The target is a protein from Methanohalobium evestigatum that contains an Mrr-type domain of the type IV restriction endonucleases; the sequence used here may be only one domain of it. The binding site lies mainly on two helices, one offering a histidine among serines and larger side chains, the other a nonpolar patch of leucine, valine and isoleucine. Nearby loops form the rim.

Target sequence: MNITHQNFESMLWKELLQEVENYYKNRGYHVQRIPGIDTGADLLATLEGVEKVSIKICSREFASVSTVHEVSSAKIYYRCDRAEIINTEPFSKEVELLADVIDVKLINRNELGNIVEKY

The starting design is a 90-residue minibinder: NEEEEKEEKKRREKTKLKILGNMYLVLLILVKKGVKLPKEVIDELEKYYKKKDEKIKKEIEEEGFSKEAKAMVEFYEKEIKKSFEELRKQ

Predicted complex (target, then binder):
Amino acid sequence: MNITHQNFESMLWKELLQEVENYYKNRGYHVQRIPGIDTGADLLATLEGVEKVSIKICSREFASVSTVHEVSSAKIYYRCDRAEIINTEPFSKEVELLADVIDVKLINRNELGNIVEKY
Amino acid sequence: NEEEEKEEKKRREKTKLKILGNMYLVLLILVKKGVKLPKEVIDELEKYYKKKDEKIKKEIEEEGFSKEAKAMVEFYEKEIKKSFEELRKQ
């Protein structure tokens, strides 16, 4: 059953956050939700002895070049090894370019369905 | 109590400066990479930093930042300006 429609996207952020959290927890990460501090990330995922990841969740709004910049800043703030953005909308070529330059991984909503359903 | 409120205000001030400093470090990484970025990417980032600058100046005026914090904000403003000049030259 298709669960997503544009009218559903107003609630999608919380569900996306939970899906991403579950994805990492199922792979052995400890996942922290970042409370209302404007650091540029929504989640931290830590696999002890391996890596720490800063994660920004976007829904209904395009991730912008500032989003890429901010999640990179959050990576430094939290001493992470990498940063990623998970978005329900397509990424512009400008965002893709900047993300490539500063090593931010971009994940689209279509990939999230595959991530969740694999387990 | 009043001492706990002053300490909490200092912590918030320090956190805001650390976030600003880390944003500047990302900008510096971009400069040092030496990649020619499209004008629209540079323009959008600069607009973003101008909004951040306006916000922190407003907070300084309303909350009364320490002399040390004001000096750090001024330092970052100068360095950010230089970084955008450098990005546009690449």

The binder meets the site with its first two helices and the loop between them. All structures and binding effects here are computed, and none is measured. Each variant carries one mutation and is compared with the baseline, the best design up to that point.

## Val26 to Leu

Changing the binder's Val26 to Leu is predicted to impair binding severely. The valine, in the first helix, rests against the target's His69, Ser72 and Ser73, while the leucine variant cannot be placed on the target with confidence. Leucine is equally nonpolar but reaches farther, so a likely explanation is a space that closely fits valine.

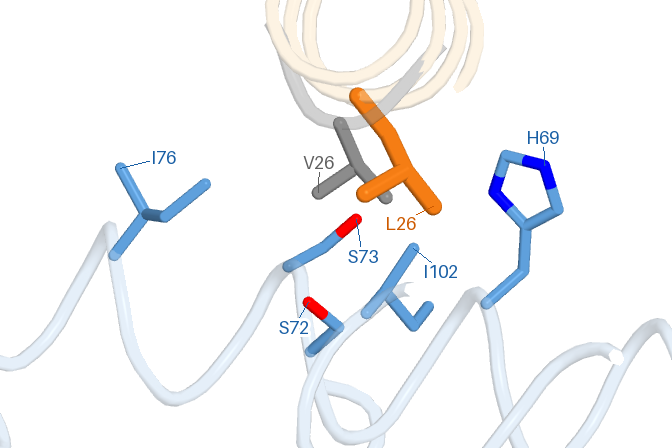
Val26 to Leu, with the old side chain in gray, the new one in orange and the target's His69, Ser72, Ser73, Ile76 and Ile102 in blue. Here and below, any dashes link polar atoms that lie close in one sampled model; only those that persist from model to model count as bonds in the text.

## Asn22 to Ala

Asn22 to Ala, also in the binder's first helix, is predicted to improve binding. Asparagine touches the target's Ile76, whereas alanine nestles against Ser73, Ile76 and Tyr77, although the backbone of the binder's Met23 loses its hydrogen bond to Ser73. A methyl group plausibly suits this largely nonpolar spot better than an amide, and alanine also favors helices. The variant becomes the baseline, and Ala22 is carried forward.

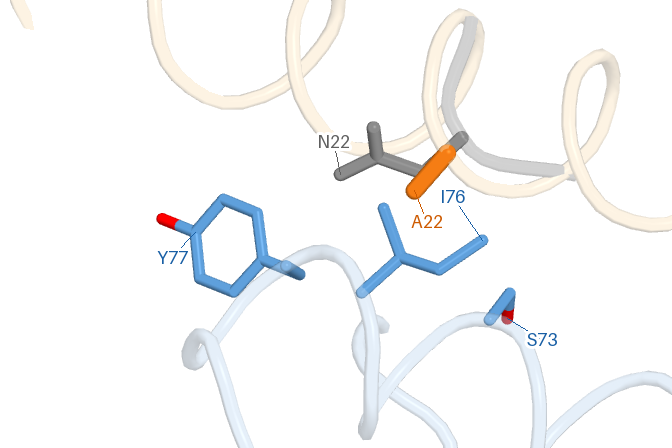
Asn22 to Ala beside the target's Ser73, Ile76 and Tyr77.

## Leu27 to Phe

Predicted binding is essentially unchanged when the binder's Leu27 becomes Phe. Leucine only grazes the target's His69, and the ring makes fuller contact. However, hydrogen bonds from the binder's Met23 backbone to His69 and from its Tyr48 to the target's Glu70 disappear. Gains and losses may cancel, and Leu27 stays.

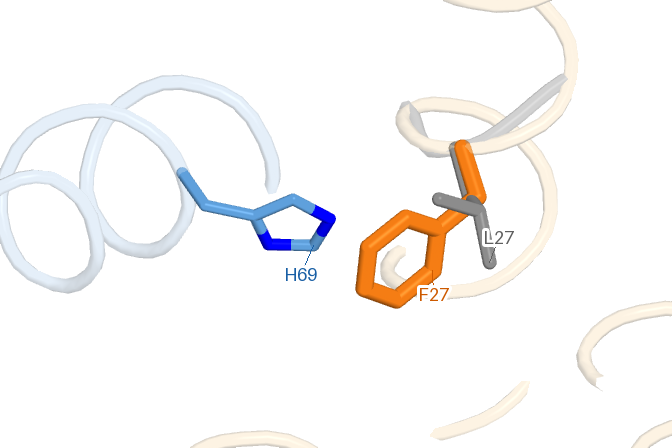
Leu27 to Phe next to the target's His69.

## Val41 to Gly

In the binder's second helix, Val41 to Gly is predicted to impair binding greatly. Valine lies against the target's Val65 and Glu94; glycine offers only a backbone hydrogen bond to Glu94. Nearby, the binder's Pro38 and Leu30 lose touch with the target's Leu97 and Val101, respectively. New hydrogen bonds elsewhere apparently cannot repay the lost nonpolar contact, and glycine may also loosen the helix.

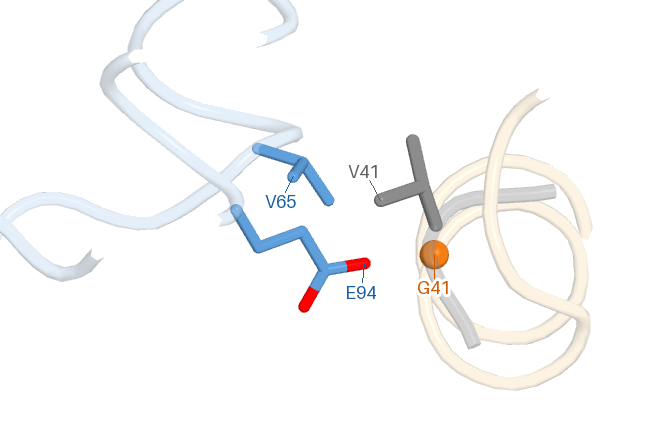
Val41 to Gly with the target's Val65 and Glu94.

## Lys18 to Leu

Replacing the binder's Lys18 with Leu has little effect on predicted binding. Both side chains lean on the target's Tyr77 from the first helix. The hydrocarbon stem of lysine probably serves as well as leucine against the ring, with the charge contributing little. The baseline keeps lysine.

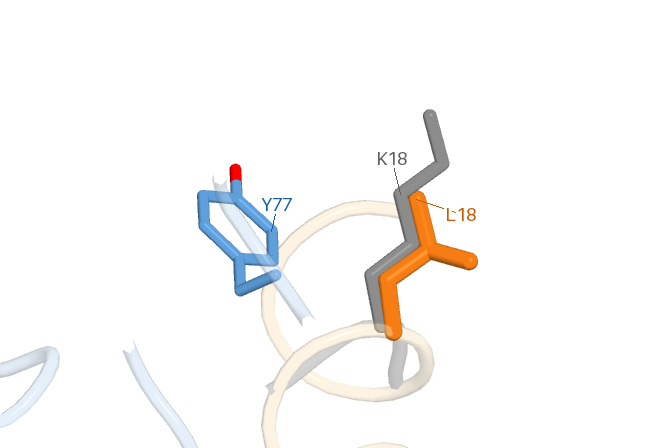
Lys18 to Leu alongside the target's Tyr77.

## Lys33 to Arg

Lys33 to Arg, late in the binder's first helix, leaves predicted binding about the same. Arginine keeps lysine's contact with the target's Val101 and adds a hydrogen bond to that residue's backbone and a salt bridge to Asp103. Elsewhere, the binder's Lys55 loses its salt bridge to the target's Asp38. Polar pairs at an interface's edge compete with water, which may limit their value. The mutation is not retained.

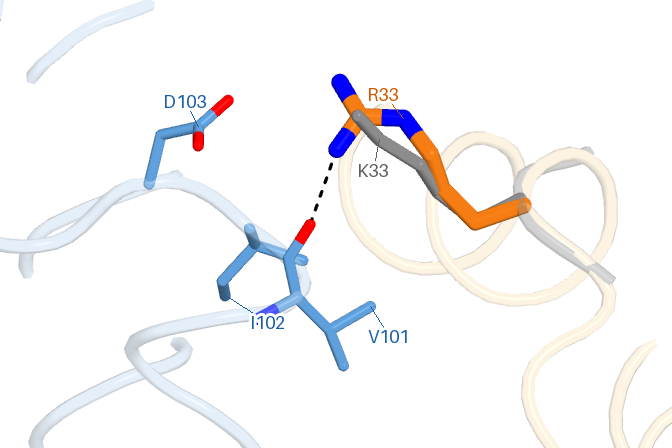
Lys33 to Arg near the target's Val101, Ile102 and Asp103.

## Leu30 to Phe

The mutation of the binder's Leu30 to Phe is predicted to impair binding. From the first helix, both residues reach the target's Leu98, Val101 and Ile102, so the contacts alone do not explain the decline. One possibility is that a broad, rigid ring fits among these branched side chains less comfortably than a smaller aliphatic group.

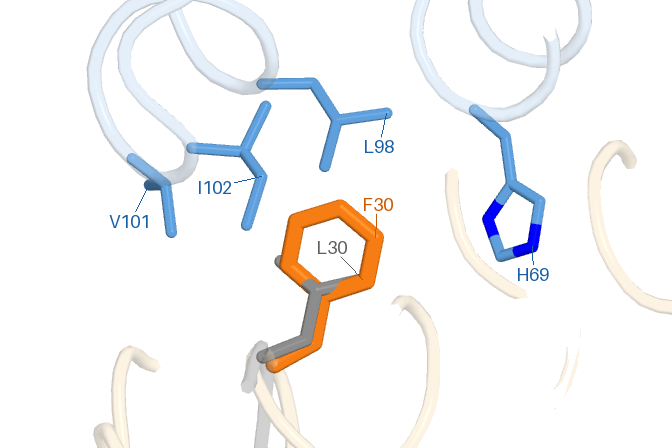
Leu30 to Phe with the target's His69, Leu98, Val101 and Ile102.

## Tyr48 to Arg

A large impairment of binding is predicted for Tyr48 to Arg in the binder's second helix. Tyrosine lies against the target's Ser66 and Glu70 and forms a hydrogen bond with the latter. Arginine could in principle pair with that glutamate, yet no reliable model of the complex emerges. A flexible, charged chain seems a poor substitute for the ring's flat surface.

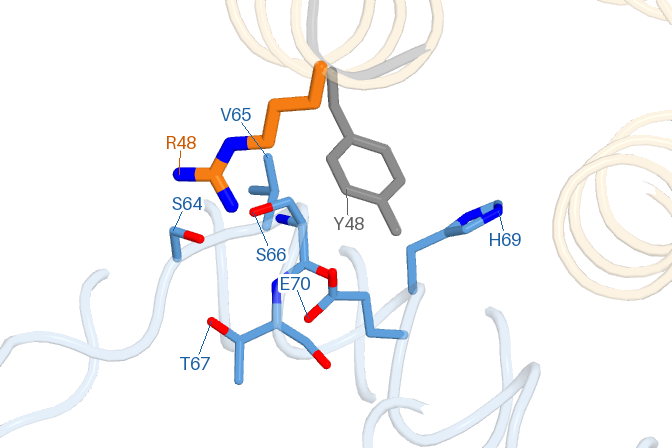
Tyr48 to Arg, overlaid on the baseline's pose, with the target's Ser64, Val65, Ser66, Thr67, His69 and Glu70.

## Ile19 to Glu

Putting Glu in place of the binder's Ile19 is predicted to impair binding. Isoleucine, in the first helix, touches the target's Thr39 and Tyr77. Glutamate keeps the Tyr77 contact but loses Thr39 and brings its negative charge close to the target's Asp38. Repulsion and reduced packing probably outweigh a new salt bridge between the binder's Lys16 and that aspartate.

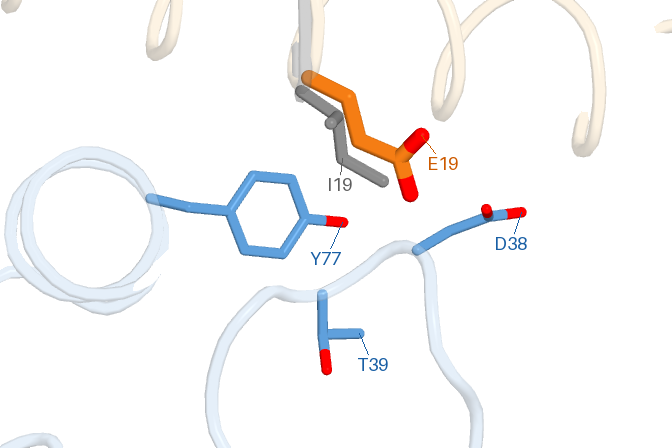
Ile19 to Glu near the target's Asp38, Thr39 and Tyr77.

## Tyr49 to Leu

Tyr49 to Leu, in the binder's second helix, makes little difference to predicted binding. Tyrosine both touches the target's His69 and forms a hydrogen bond with it, while leucine preserves only the nonpolar contact. This suggests that the hydrogen bond is dispensable. Tyr49 remains in the baseline.

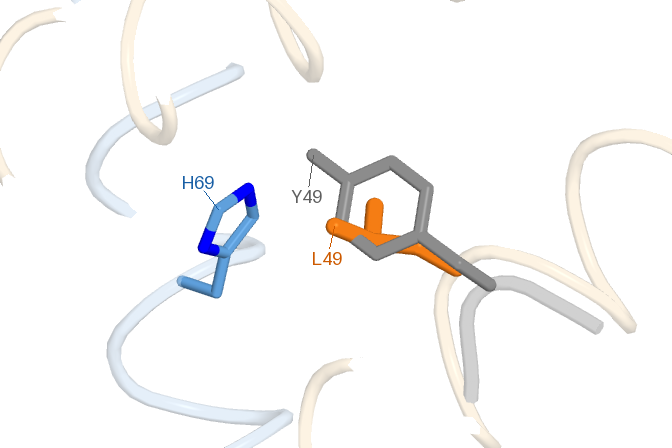
Tyr49 to Leu beside the target's His69.

## Leu45 to Tyr

When the binder's Leu45 becomes Tyr, the prediction is for sharply impaired binding. From the second helix, leucine spans the target's Val65, His69 and Leu98, bridging both helices of the site. Tyrosine gains a hydrogen bond to His69 but gives up Val65. Its larger, partly polar side chain is probably ill matched to this central position.

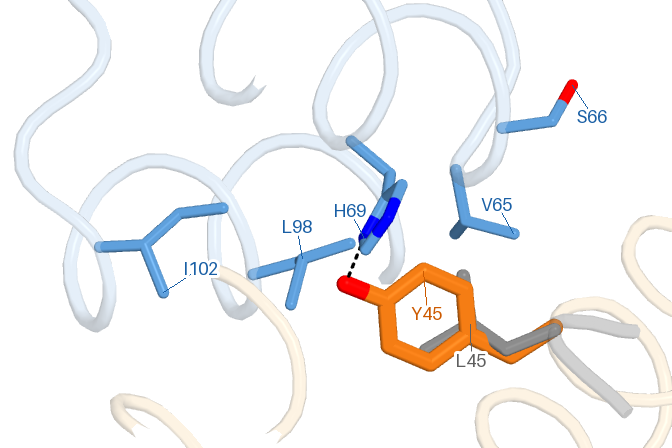
Leu45 to Tyr among the target's Val65, Ser66, His69, Leu98 and Ile102.

## Tyr49 to Arg

The binder's Tyr49 to Arg mutation is predicted to impair binding markedly. Arginine still touches the target's His69, but that histidine loses its hydrogen bonds to both position 49 and the backbone of the binder's Met23. Since leucine manages without tyrosine's hydrogen bond, the likelier cause is a positive charge that unsettles the histidine's surroundings.

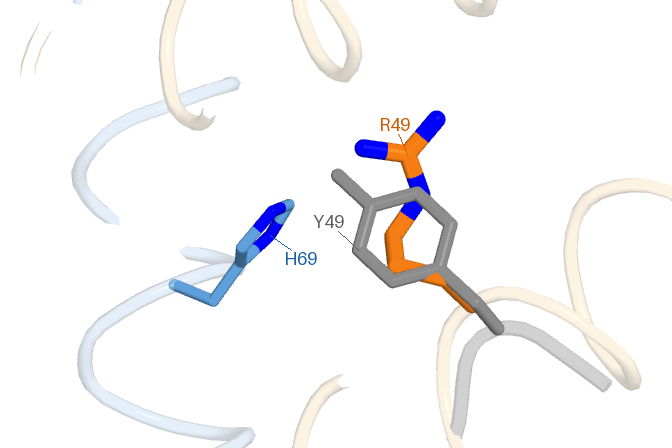
Tyr49 to Arg next to the target's His69.

## Val26 to Asp

Binding is predicted to be heavily impaired by Val26 to Asp in the binder. Aspartate keeps valine's contacts with the target's His69, Ser72 and Ser73, reaches Ile76, and forms hydrogen bonds with His69 and Ser72. Meanwhile, the binder's Met23 backbone loses its bond to His69. Stripping water from a carboxylate probably costs more than the new bonds return. Taken with the leucine variant, this points to a position that needs to be both compact and nonpolar.

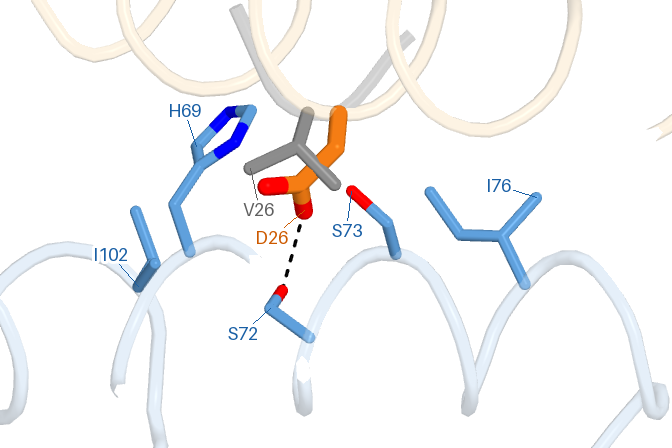
Val26 to Asp with the target's His69, Ser72, Ser73, Ile76 and Ile102.

## Met23 to His

Exchanging the binder's Met23 for His scarcely alters predicted binding. Both residues touch the target's Ser73 and make a backbone hydrogen bond to His69. Because that bond comes from the main chain of the first helix, the side chain may have some freedom to vary. Methionine is kept.

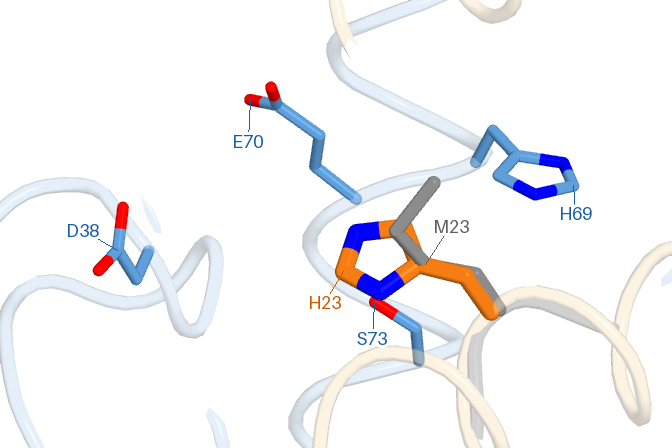
Met23 to His near the target's Asp38, His69, Glu70 and Ser73.

## Tyr49 to Phe

With Tyr49 changed to Phe in the binder, predicted binding holds steady. Removing the hydroxyl removes the hydrogen bond to the target's His69, while the ring stays against it. As with leucine, an uncharged, largely nonpolar neighbor for the histidine appears sufficient. The baseline is unchanged.

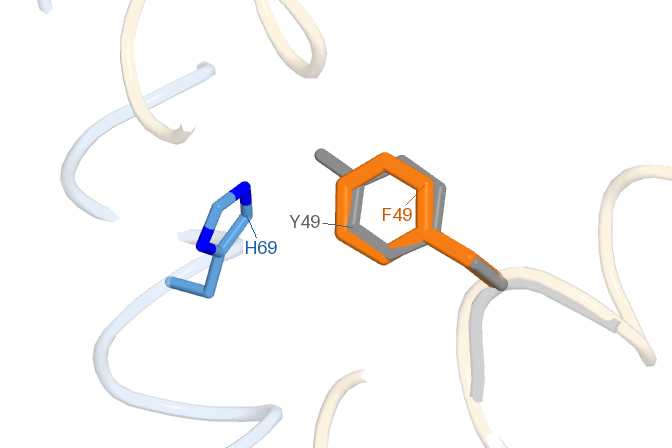
Tyr49 to Phe alongside the target's His69.

## Leu37 to Phe

Leu37 to Phe, in the binder's connecting loop, is predicted to be neutral for binding. Leucine just brushes the target's Leu97, whereas phenylalanine covers Leu97, Leu98 and Val101. The binder's Leu30 loses its own contact with Val101, so the ring may partly redistribute packing instead of adding to it. Leu37 stays.

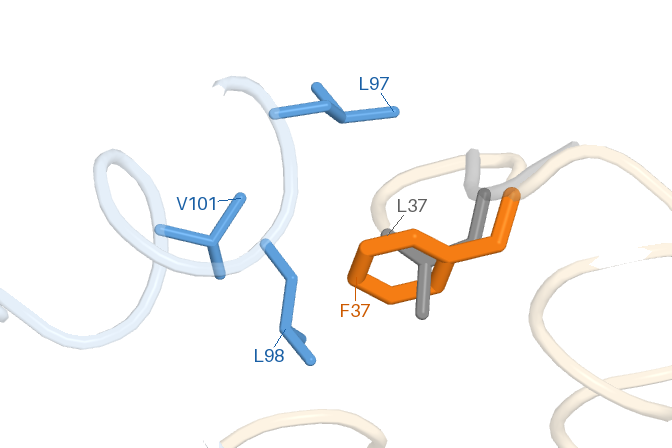
Leu37 to Phe with the target's Leu97, Leu98 and Val101.

## Leu30 to Ile

Substituting Ile for the binder's Leu30 is predicted to improve binding. Isoleucine retains contact with the target's Leu98 and Ile102 but no longer touches Val101, so the gain is not evident from the contacts. It has leucine's volume but branches closer to the backbone. Together with the phenylalanine result, this suggests that the patch rewards shape more than bulk. Ile30 joins Ala22 in the new baseline.

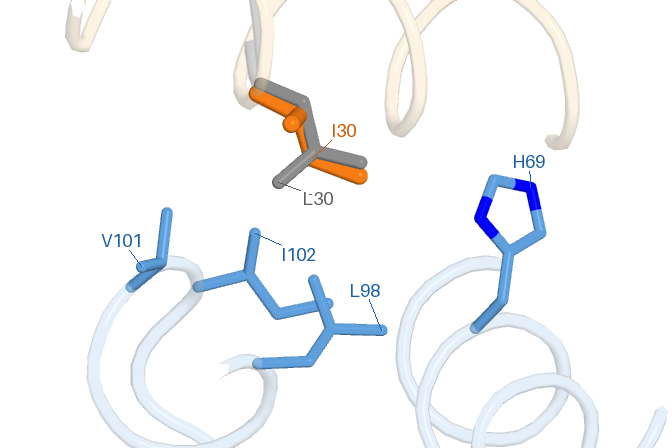
Leu30 to Ile among the target's His69, Leu98, Val101 and Ile102.

## Tyr48 to Phe

No appreciable change in binding is predicted for the binder's Tyr48 to Phe. Both rings lie against the target's Ser66, His69 and Glu70, and only the hydrogen bond to Glu70 is lost. Set beside the arginine variant, this implies that the ring matters more than the hydroxyl. Tyrosine is retained.

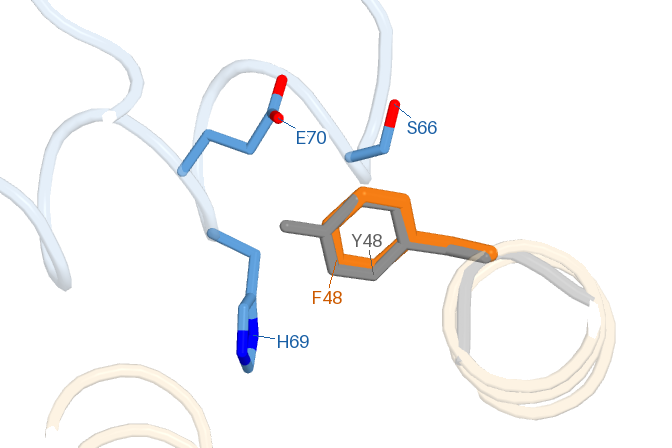
Tyr48 to Phe beside the target's Ser66, His69 and Glu70.

## The resulting design

The best design overall carries Asn22 to Ala and Leu30 to Ile. Its interface is modelled with confidence, and it is predicted to bind far better than the starting design.

Final sequence: NEEEEKEEKKRREKTKLKILGAMYLVLLIIVKKGVKLPKEVIDELEKYYKKKDEKIKKEIEEEGFSKEAKAMVEFYEKEIKKSFEELRKQ

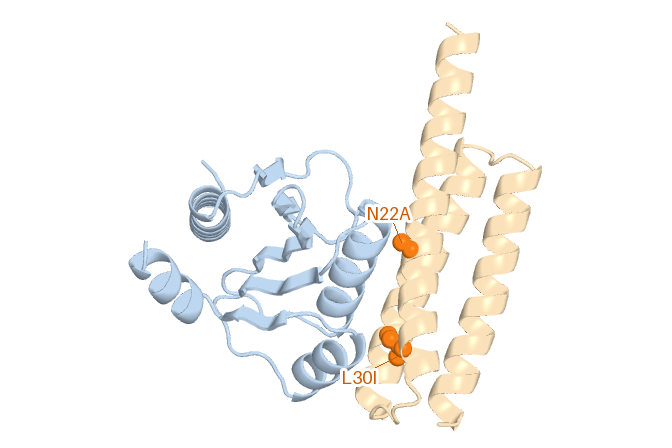
The final complex, with the target in pale blue, the binder in pale orange and the side chains that differ from the start as orange spheres.

## What the target asks of a binder

The predictions favor closely fitted, mostly nonpolar side chains around the target's His69 and across its neighboring hydrophobic patch. On the binder's first helix, that means a small alanine at position 22 against the target's Ser73, Ile76 and Tyr77, a compact valine at 26 against His69, Ser72 and Ser73, and isoleucine at 30 against Leu98 and Ile102. Position 19 does better with isoleucine than with an acid near the target's Asp38.

On the binder's second helix, the predictions favor valine at 41 and leucine at 45 over the target's Val65, an aromatic ring at 48 along Ser66, His69 and Glu70, and tyrosine, phenylalanine or leucine at 49 beside His69. Binder positions 18, 23, 27, 33 and 37 each tolerate the one alternative tried, without clear gain.

The changes to avoid in the binder are extra bulk at 26, 30 or 45, glycine at 41, negative charge at 19 or 26, and arginine at 48 or 49. In these models, an added hydrogen bond or salt bridge is a poor reason to give up a side chain that already fits.